# Mutations in a minibinder against a Pseudomonas EFTu/EF1A C-terminal domain-containing protein

The target was a translation elongation factor EFTu/EF1A C-terminal domain-containing protein from an unclassified Pseudomonas.

Target sequence: MTTVEAEVTFLAPEQGGRQLGPLLDNQRYRPHLRVPPDPSMLGVEFVAGPEGQSPFGVPVLATIRFVYEPDVSYAALRSGCRFEILEGARMVGYGTVVQRGET

Starting binder sequence: PNSELLRKILALSDEASAEMQAALAETRRAREAGEISDDEAAEQSTAIEGFIGHVKVLMMKVAAGGDLKEILSRLEHYYREQREYLQ

Predicted starting complex, target first:
């Protein structure tokens, strides 16, 4: 099971984001990540983060699990990689990988 | 020769797909009824559609002559995780 630590920032509603920031520590939030310019949609699950709904516009530290290994490659999500957070076609946030966890 | 494994994979794929379509319909119904927010509906739909898409990836690997034992094991794993998510 592979995880990354990442700093993530969620877009405010006026920027096209969610009405309320997602909960990141309840293993219920499974958006996709995208590493531009690659169009691939990478299914993930947030497994740790701040308690309560995430703030908008402020980076928070989160732990993200790669759901569909090895059938989907997550190799692009290395330290320093910038990524988008998507719910379908809607960009709801962005982030940067801080460190990869277990291999 | 591998007809038993293939039958299991196809049956599980059909079962999983049917359950996920019902889950999508329930998400839509709950949103329309005001029982969950637009955010919650989008969250649920994204997770469910992601899993449906991945079952298709596994079925493409079956058609391409992939290792049926490995594919069945991964399908069972992903489906178990997805069912836990829906609960």
């Amino acid at each position: 099971m592979t995880t990354v630590e990442a700093e993530v920032t969620f877009l405010a509603p006026e920027q096209g984001g969610r009405q309320l920031g997602p909960l990141l520590d309840n293993q219920r939030y499974r958006p996709h990540l995208r590493v531009p310019p690659d169009p691939s949609m990478l299914g993930v699950e947030f497994v740790a983060g701040p308690e309560g709904q995430s703030p908008f516009g402020v980076p928070v530290l989160a732990t993200i699990r790669f759901v569909y290994e090895p059938d989907v490659s997550y190799a692009a999500l290395r330290s320093g990689c910038r990524f988008e957070i998507l719910e379908g076609a809607r960009m709801v946030g962005y982030g940067t990988v801080v460190q990869r966890g277990e291999t | 020769p591998n007809s038993e494994l293939l039958r299991k994979i196809l049956a599980l794929s059909d079962e999983a797909s049917a359950e996920m379509q019902a889950a999508l319909a329930e998400t839509r119904r709950a949103r329309e009824a005001g029982e969950i927010s637009d955010d919650e509906a989008a969250e649920q739909s994204t997770a469910i559609e992601g899993f449906i898409g991945h079952v298709k990836v596994l079925m493409m690997k079956v058609a391409a002559g992939g290792d049926l034992k490995e594919i069945l094991s991964r399908l069972e794993h992903y489906y178990r995780e997805q069912r836990e998510y829906l609960q």

All structures and effects on binding described here came from computational prediction rather than laboratory measurement.

## Step 1: D39E/K61T

Both mutations lay in binder helix 2. Asp39 rested against the target's Arg18 and Gln19, hydrogen-bonded to the backbone of Gln19 and Leu20, and formed a salt bridge with Arg90. Binder Lys61 lay against target Asp71.

In the D39E/K61T variant, predicted recognition of the target was far poorer, and the starting design remained the baseline. The variant could not be placed reliably on the target. Lengthening residue 39 may have disturbed its backbone hydrogen bonds, and threonine may have been too short to reach Asp71.

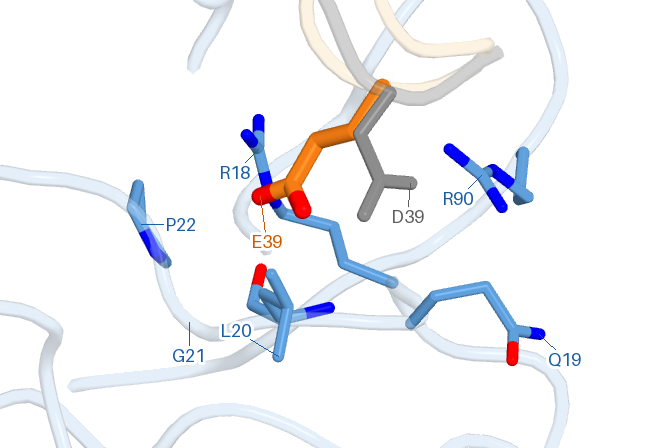
D39E overlaid on the earlier design's pose near target Arg18, Gln19, Leu20 and Arg90, with the old side chain gray, the new one orange and target residues blue. Here and below, any dashes link polar atoms that lie close in one sampled model; the text follows the consensus of the predictions, so the two can differ.

## Step 2: A42S/Y85W

Binder Ala42, in helix 2, only grazed target Glu87 and Arg90. Tyr85, in helix 3, lay against target Arg28 and Arg30 and made backbone hydrogen bonds with Arg28.

The predicted effect of A42S/Y85W on binding was strongly favorable, and this variant became the baseline. Ser42 hydrogen-bonded to Glu87 and Arg90, Trp85 kept the tyrosine's contacts, and binder Glu81 gained a salt bridge with Arg30. A hydroxyl between charged partners and a broader ring against the arginines could each have helped.

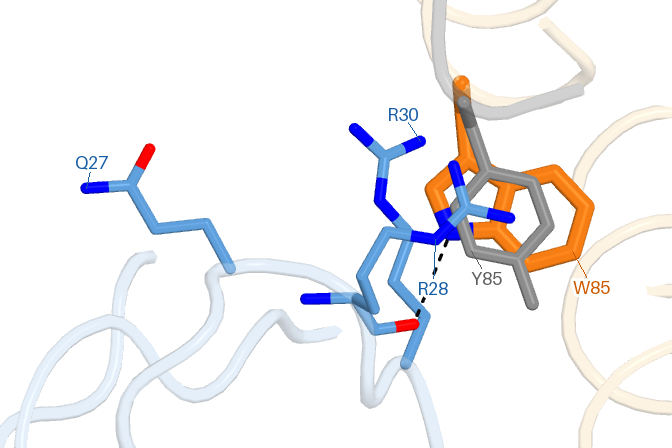
Y85W beside target Gln27, Arg28 and Arg30.

## Step 3: D39E/W85Y

Binder Asp39, which bonded to the target backbone at Gln19 and Leu20, was lengthened to glutamate. Trp85, against target Arg28 and Arg30, reverted to tyrosine.

This pair was predicted to hurt binding severely and was discarded. Glu39 formed salt bridges with Arg18 and Arg90, but lost the Leu20 bond and came close to the like-charged target Glu87. Tyr85 kept the tryptophan's contacts. Elsewhere, the binder-to-target contacts Ser42–Arg90, Thr46–Glu87 and Glu81–Arg30 disappeared. The new salt bridges apparently did not offset a poorer fit.

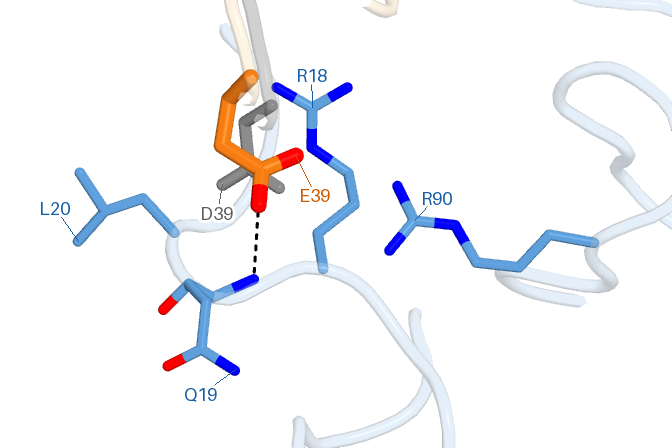
D39E beside target Arg18, Gln19, Leu20 and Arg90.

## Step 4: D39L/Y78R/E81Y

Binder Asp39 held the target loop at Arg18 to Leu20. In helix 3, Tyr78 lay against target Tyr68 and Asp71 and hydrogen-bonded to Asp71 and the Glu69 backbone. Glu81 formed salt bridges with target Arg30 and Arg65.

The model estimated that D39L/Y78R/E81Y greatly diminished binding, so the baseline stood. No dependable binding arrangement emerged. Leucine has no side-chain hydrogen-bonding groups and tyrosine cannot replace glutamate's charge, so polar anchors were probably lost at both ends of the interface.

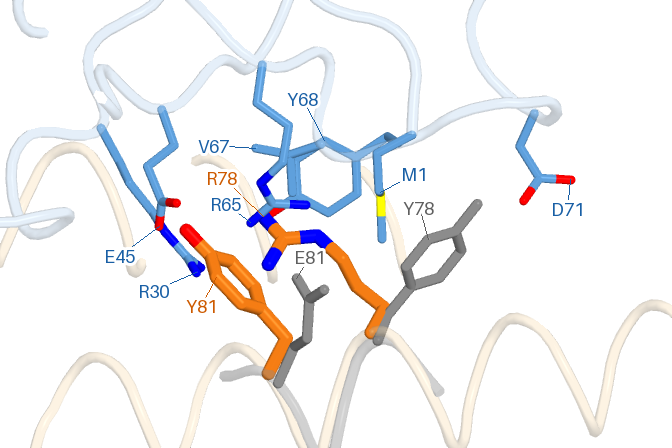
E81Y and Y78R overlaid on the earlier design's pose near target Arg30, Arg65, Tyr68 and Asp71.

## Step 5: L58Q/Y78R

Binder Leu58, in helix 2, rested against target Asp71. Tyr78 hydrogen-bonded to that same residue and touched target Tyr68.

L58Q/Y78R left a much weaker predicted binder, which was not kept. Its position on the target was uncertain. Replacing a leucine and an aromatic ring with flexible polar side chains may have loosened the surface around Asp71.

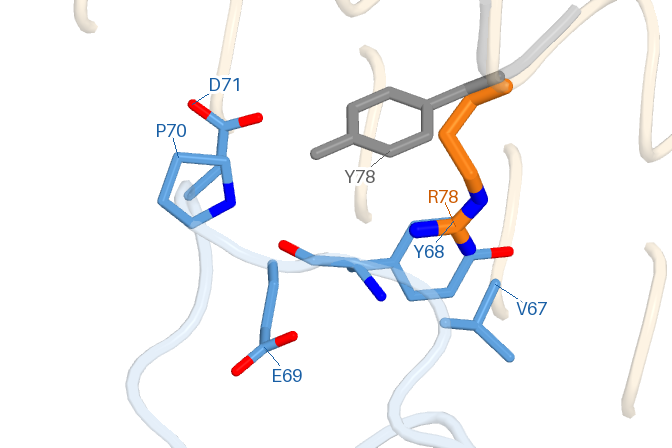
Y78R overlaid on the earlier design's pose near target Tyr68, Glu69 and Asp71.

## Step 6: R74N/E81T

Binder Arg74, in helix 3, lay against target Pro70 and Asp71 and formed a salt bridge with the latter. Glu81 paired with target Arg30 and Arg65.

Predicted recognition of the target was far poorer in the R74N/E81T variant, and the baseline was unchanged. The model found no trustworthy placement. Both replacements were shorter and neutral, which probably cost helix 3 its charge complementarity with the target.

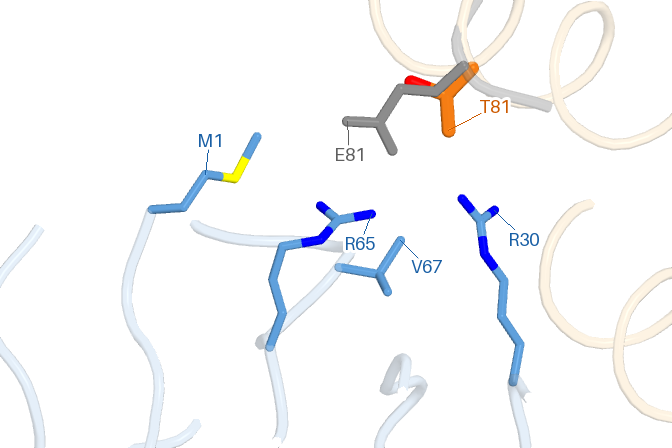
E81T overlaid on the earlier design's pose near target Arg30, Arg65 and Val67.

## Step 7: F51L/Q82K

Binder Phe51, in helix 2, hydrogen-bonded through its backbone to target Tyr68. Gln82, in helix 3, brushed target Arg30 and Tyr68.

The computed effect of F51L/Q82K on binding was strongly unfavorable, and the pair was dropped. Leu51 kept the backbone bond, while Lys82 made no lasting contact. The binder-to-target hydrogen bonds Ser42–Arg90 and Tyr78–Asp71 were lost, although an Asp39–Arg90 salt bridge returned. These distant changes suggested a shifted fit, but the contacts did not reveal its cause.

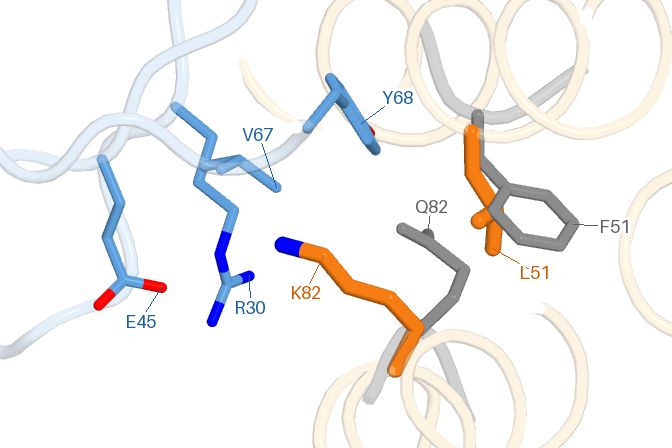
F51L and Q82K beside target Arg30, Glu45, Val67 and Tyr68.

## Step 8: D39E/E43Q

Binder Asp39 bonded to the target backbone at Gln19 and Leu20. One helical turn away, Glu43 formed a salt bridge with target Arg18 and touched Tyr29.

These mutations were predicted to hurt binding badly and were not retained. Glu39 took over the Arg18 salt bridge but again lost the Leu20 bond. Gln43 stayed against Tyr29 and hydrogen-bonded to the target's Arg28 backbone. The loop seemed to suit a short acid at 39 and a longer one at 43.

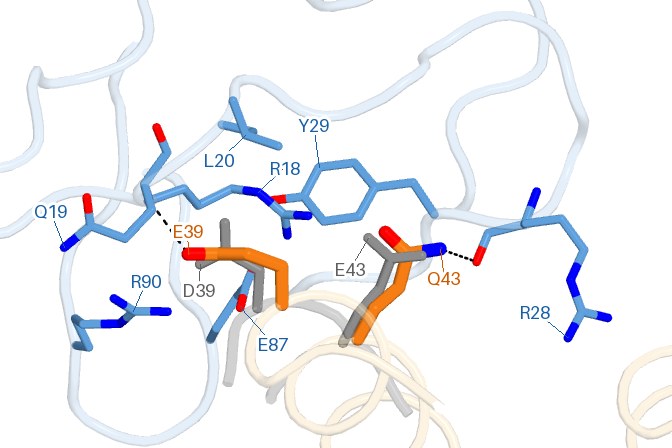
D39E and E43Q beside target Arg18, Gln19, Leu20, Arg28 and Tyr29.

## Step 9: K56P/Y78K

Binder Lys56, in helix 2, had no persistent target contact. Tyr78 lay against target Tyr68 and Asp71, bonding to Asp71 and the Glu69 backbone.

The model estimated that K56P/Y78K boosted binding, and it became the baseline. Lys78 touched Tyr68 and bonded to the target's Val67 backbone, although it sat near the like-charged Arg65. Pro56 remained off the target, while binder Val57 newly met Asp71. Proline tends to bend helices and may have repositioned its neighbor, but the contacts did not clearly explain the gain.

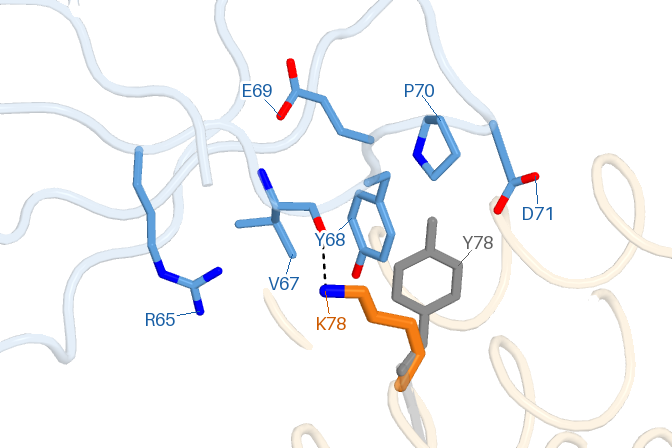
Y78K beside target Arg65, Val67, Tyr68 and Asp71.

## Step 10: D39Q/E43V/E81Q

Three binder acids were neutralized. Asp39 held the target backbone at Gln19 and Leu20, Glu43 paired with target Arg18, and Glu81 paired with target Arg30 and Arg65.

D39Q/E43V/E81Q left a far weaker predicted binder and was set aside. The modelled complex was too uncertain to assign contacts. Removing so much negative charge opposite an arginine-rich surface was the likely cause.

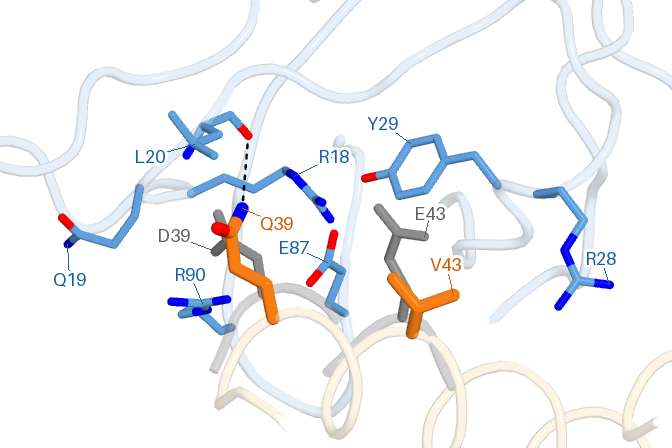
D39Q and E43V beside target Arg18, Gln19, Leu20 and Tyr29.

## Step 11: D39Q/L58Y/R74S

Binder Asp39 bonded to the target backbone at Gln19 and Leu20. Leu58 and Arg74 both touched target Asp71, with Arg74 supplying a salt bridge.

In the D39Q/L58Y/R74S variant, predicted recognition was much poorer, and the baseline held. Gln39 preserved the backbone bonds, but Tyr58 and Ser74 scarcely reached Asp71. Binder His54 and Lys61 formed a hydrogen bond and a salt bridge, respectively, with Asp71. These apparently failed to compensate, and the binder-to-target contacts Ser42–Arg90, Lys78–Tyr68 and Glu81–Arg30 were also lost.

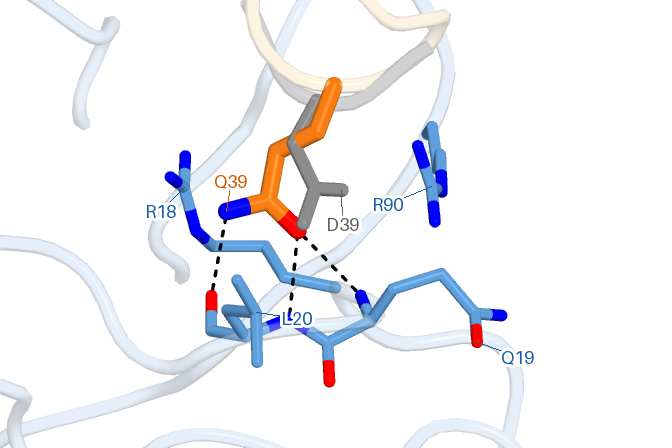
D39Q beside target Arg18, Gln19, Leu20 and Arg90.

## Step 12: Q44L/H54V/K78Y

In binder helix 2, Gln44 had no stable target contact and His54 lay against target Tyr68 and Asp71. Lys78 touched Tyr68 and bonded to the target's Val67 backbone, close to Arg65.

The predicted effect of Q44L/H54V/K78Y was favorable, making it the baseline. Tyr78 lay against Tyr68 and Asp71 and hydrogen-bonded to Asp71 and the backbone of Tyr68 and Glu69. Val54 touched only Tyr68, Leu44 stayed off the target, and binder Thr46 gained contact with target His32. Restoring tyrosine plausibly relieved charge repulsion and improved the fit, though its share was not isolated.

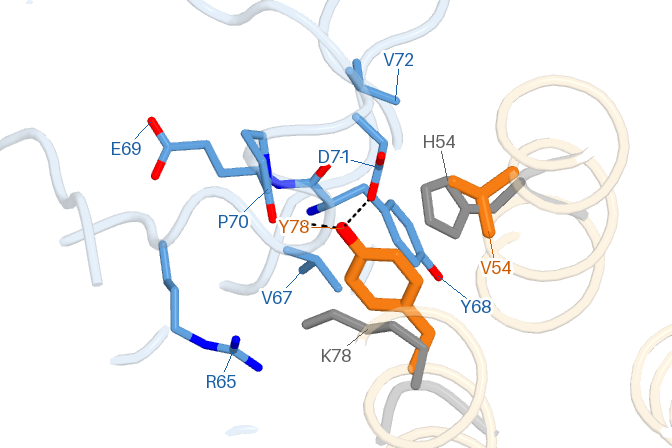
K78Y and H54V beside target Arg65, Tyr68, Glu69 and Asp71.

## Step 13: S42A/W85Y

This step reversed both mutations of step 2. Binder Ser42 hydrogen-bonded to target Glu87 and Arg90, and Trp85 lay against target Arg28 and Arg30.

The reversal was predicted to leave binding about the same, so the baseline kept Ser42 and Trp85. Ala42 rested against Glu87, and Tyr85 preserved the tryptophan's contacts. Binder Glu81 lost its Arg30 salt bridge, while Thr46 gained a backbone hydrogen bond with target His32. The earlier benefit thus seemed to depend on the surrounding sequence. This tolerance of Tyr85 also pointed to D39E as the likelier problem in step 3.

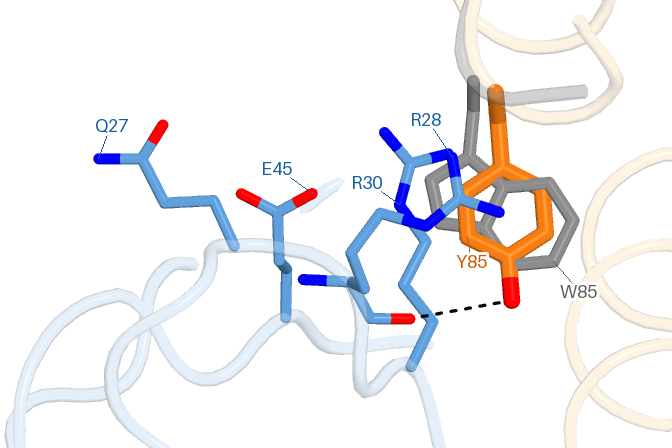
W85Y beside target Arg28, Arg30 and Glu45.

## Step 14: F51H/E81S

Binder Phe51 made a backbone hydrogen bond with target Tyr68, and Glu81 formed salt bridges with target Arg30 and Arg65.

The model estimated that F51H/E81S diminished binding, and it was not adopted. His51 kept the backbone bond, but Ser81 only skimmed Arg30. Binder Lys61 and Arg74 lost close packing around target Pro70 and Asp71, while gaining a salt bridge to Asp71 and a bond to the Glu69 backbone, respectively. Losing the acid at 81 was a plausible cause, although His51 may have contributed.

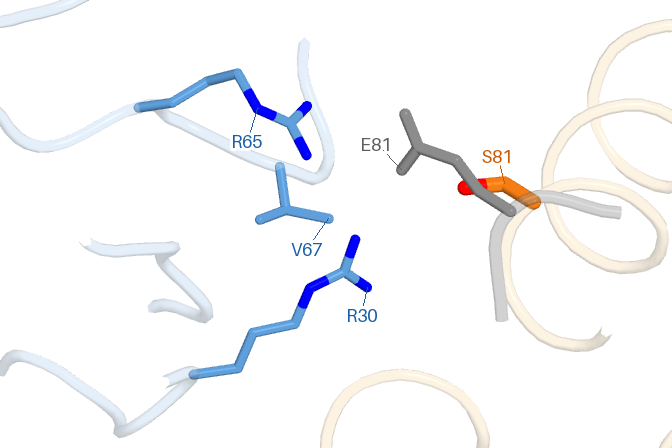
E81S beside target Arg30, Arg65 and Val67.

## Step 15: E43F/Y78R

Binder Glu43 paired with target Arg18 and touched Tyr29. Tyr78 fitted against the target loop from Tyr68 to Asp71.

E43F/Y78R left a weaker predicted binder, and the baseline was retained. Phe43 lay against target Arg28 and Tyr29 but gave up Arg18. Arg78 remained well engaged, touching Tyr68, bonding to the Val67 and Glu69 backbone and forming a salt bridge with Asp71. The lost Arg18 pairing may therefore have mattered more.

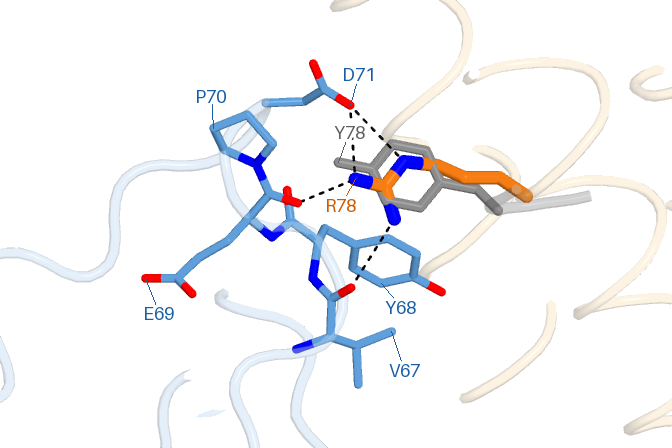
Y78R beside target Val67, Tyr68, Glu69 and Asp71.

## Step 16: L58A/R74Q

Binder Leu58 rested against target Asp71, while Arg74 touched target Pro70 and formed a salt bridge with Asp71.

Predicted recognition was far poorer in the L58A/R74Q variant, which was discarded. No reliable complex was obtained. Trimming the leucine and neutralizing the arginine probably deprived Asp71 of both packing and a charge partner.

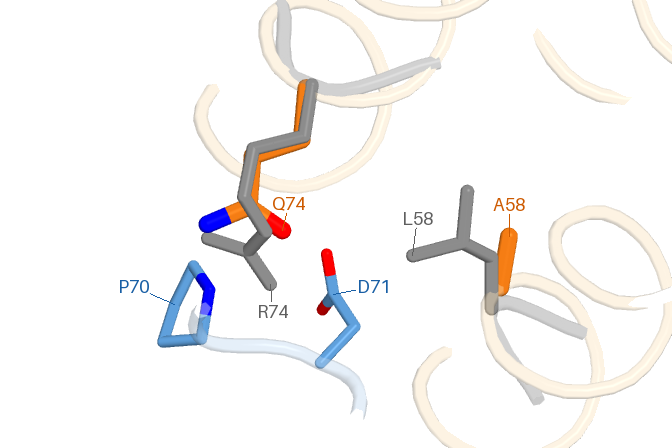
R74Q and L58A overlaid on the earlier design's pose near target Pro70 and Asp71.

## Final design

The best design came from step 12 and carried A42S/Q44L/H54V/K56P/Y85W relative to the start. It was predicted to bind far better than the starting design, with a confidently modelled interface.

Final binder sequence: PNSELLRKILALSDEASAEMQAALAETRRAREAGEISDDEASELSTAIEGFIGVVPVLMMKVAAGGDLKEILSRLEHYYREQREWLQ

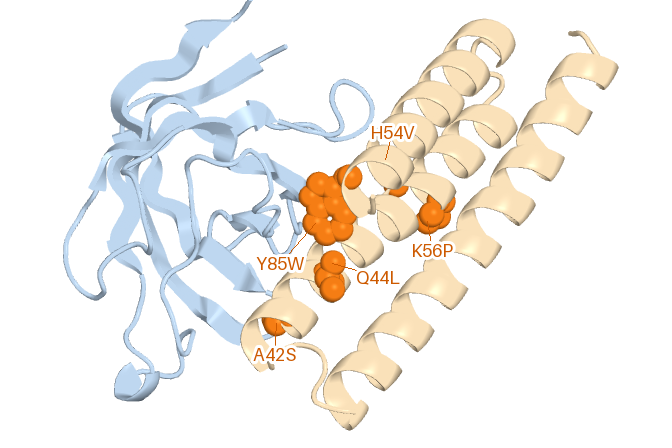
The final complex, with the target pale blue, the binder pale orange and side chains that differ from the start shown as orange spheres.

## What the predictions favored for this target

Because mutations were always combined, these preferences were inferred from recurring patterns. The predictions favored acids facing the target's arginines: binder Asp39 at the Arg18 to Leu20 loop, Glu43 beside Arg18, and Glu81 beside Arg65 and Arg30. Around target Asp71, they favored a positive Arg74 and aliphatic Leu58. Phe51 was preferred to leucine or histidine, for unclear reasons.

Other positions allowed more choice. Tyr78 fitted the target's Tyr68 to Asp71 loop alongside Val54, but lysine at 78 also appeared in an improved design. Small residues at 42 and aromatic ones at 85 suited target Glu87 and Arg28/Arg30, respectively. Pro56 and Leu44 accompanied gains without contacting the target.

The predictions argued against neutralizing the charges at binder positions 39, 43, 74 and 81, lengthening Asp39 even to glutamate, replacing Leu58, or placing arginine at 78. New salt bridges did not ensure better predicted binding when existing hydrogen bonds or packing were lost.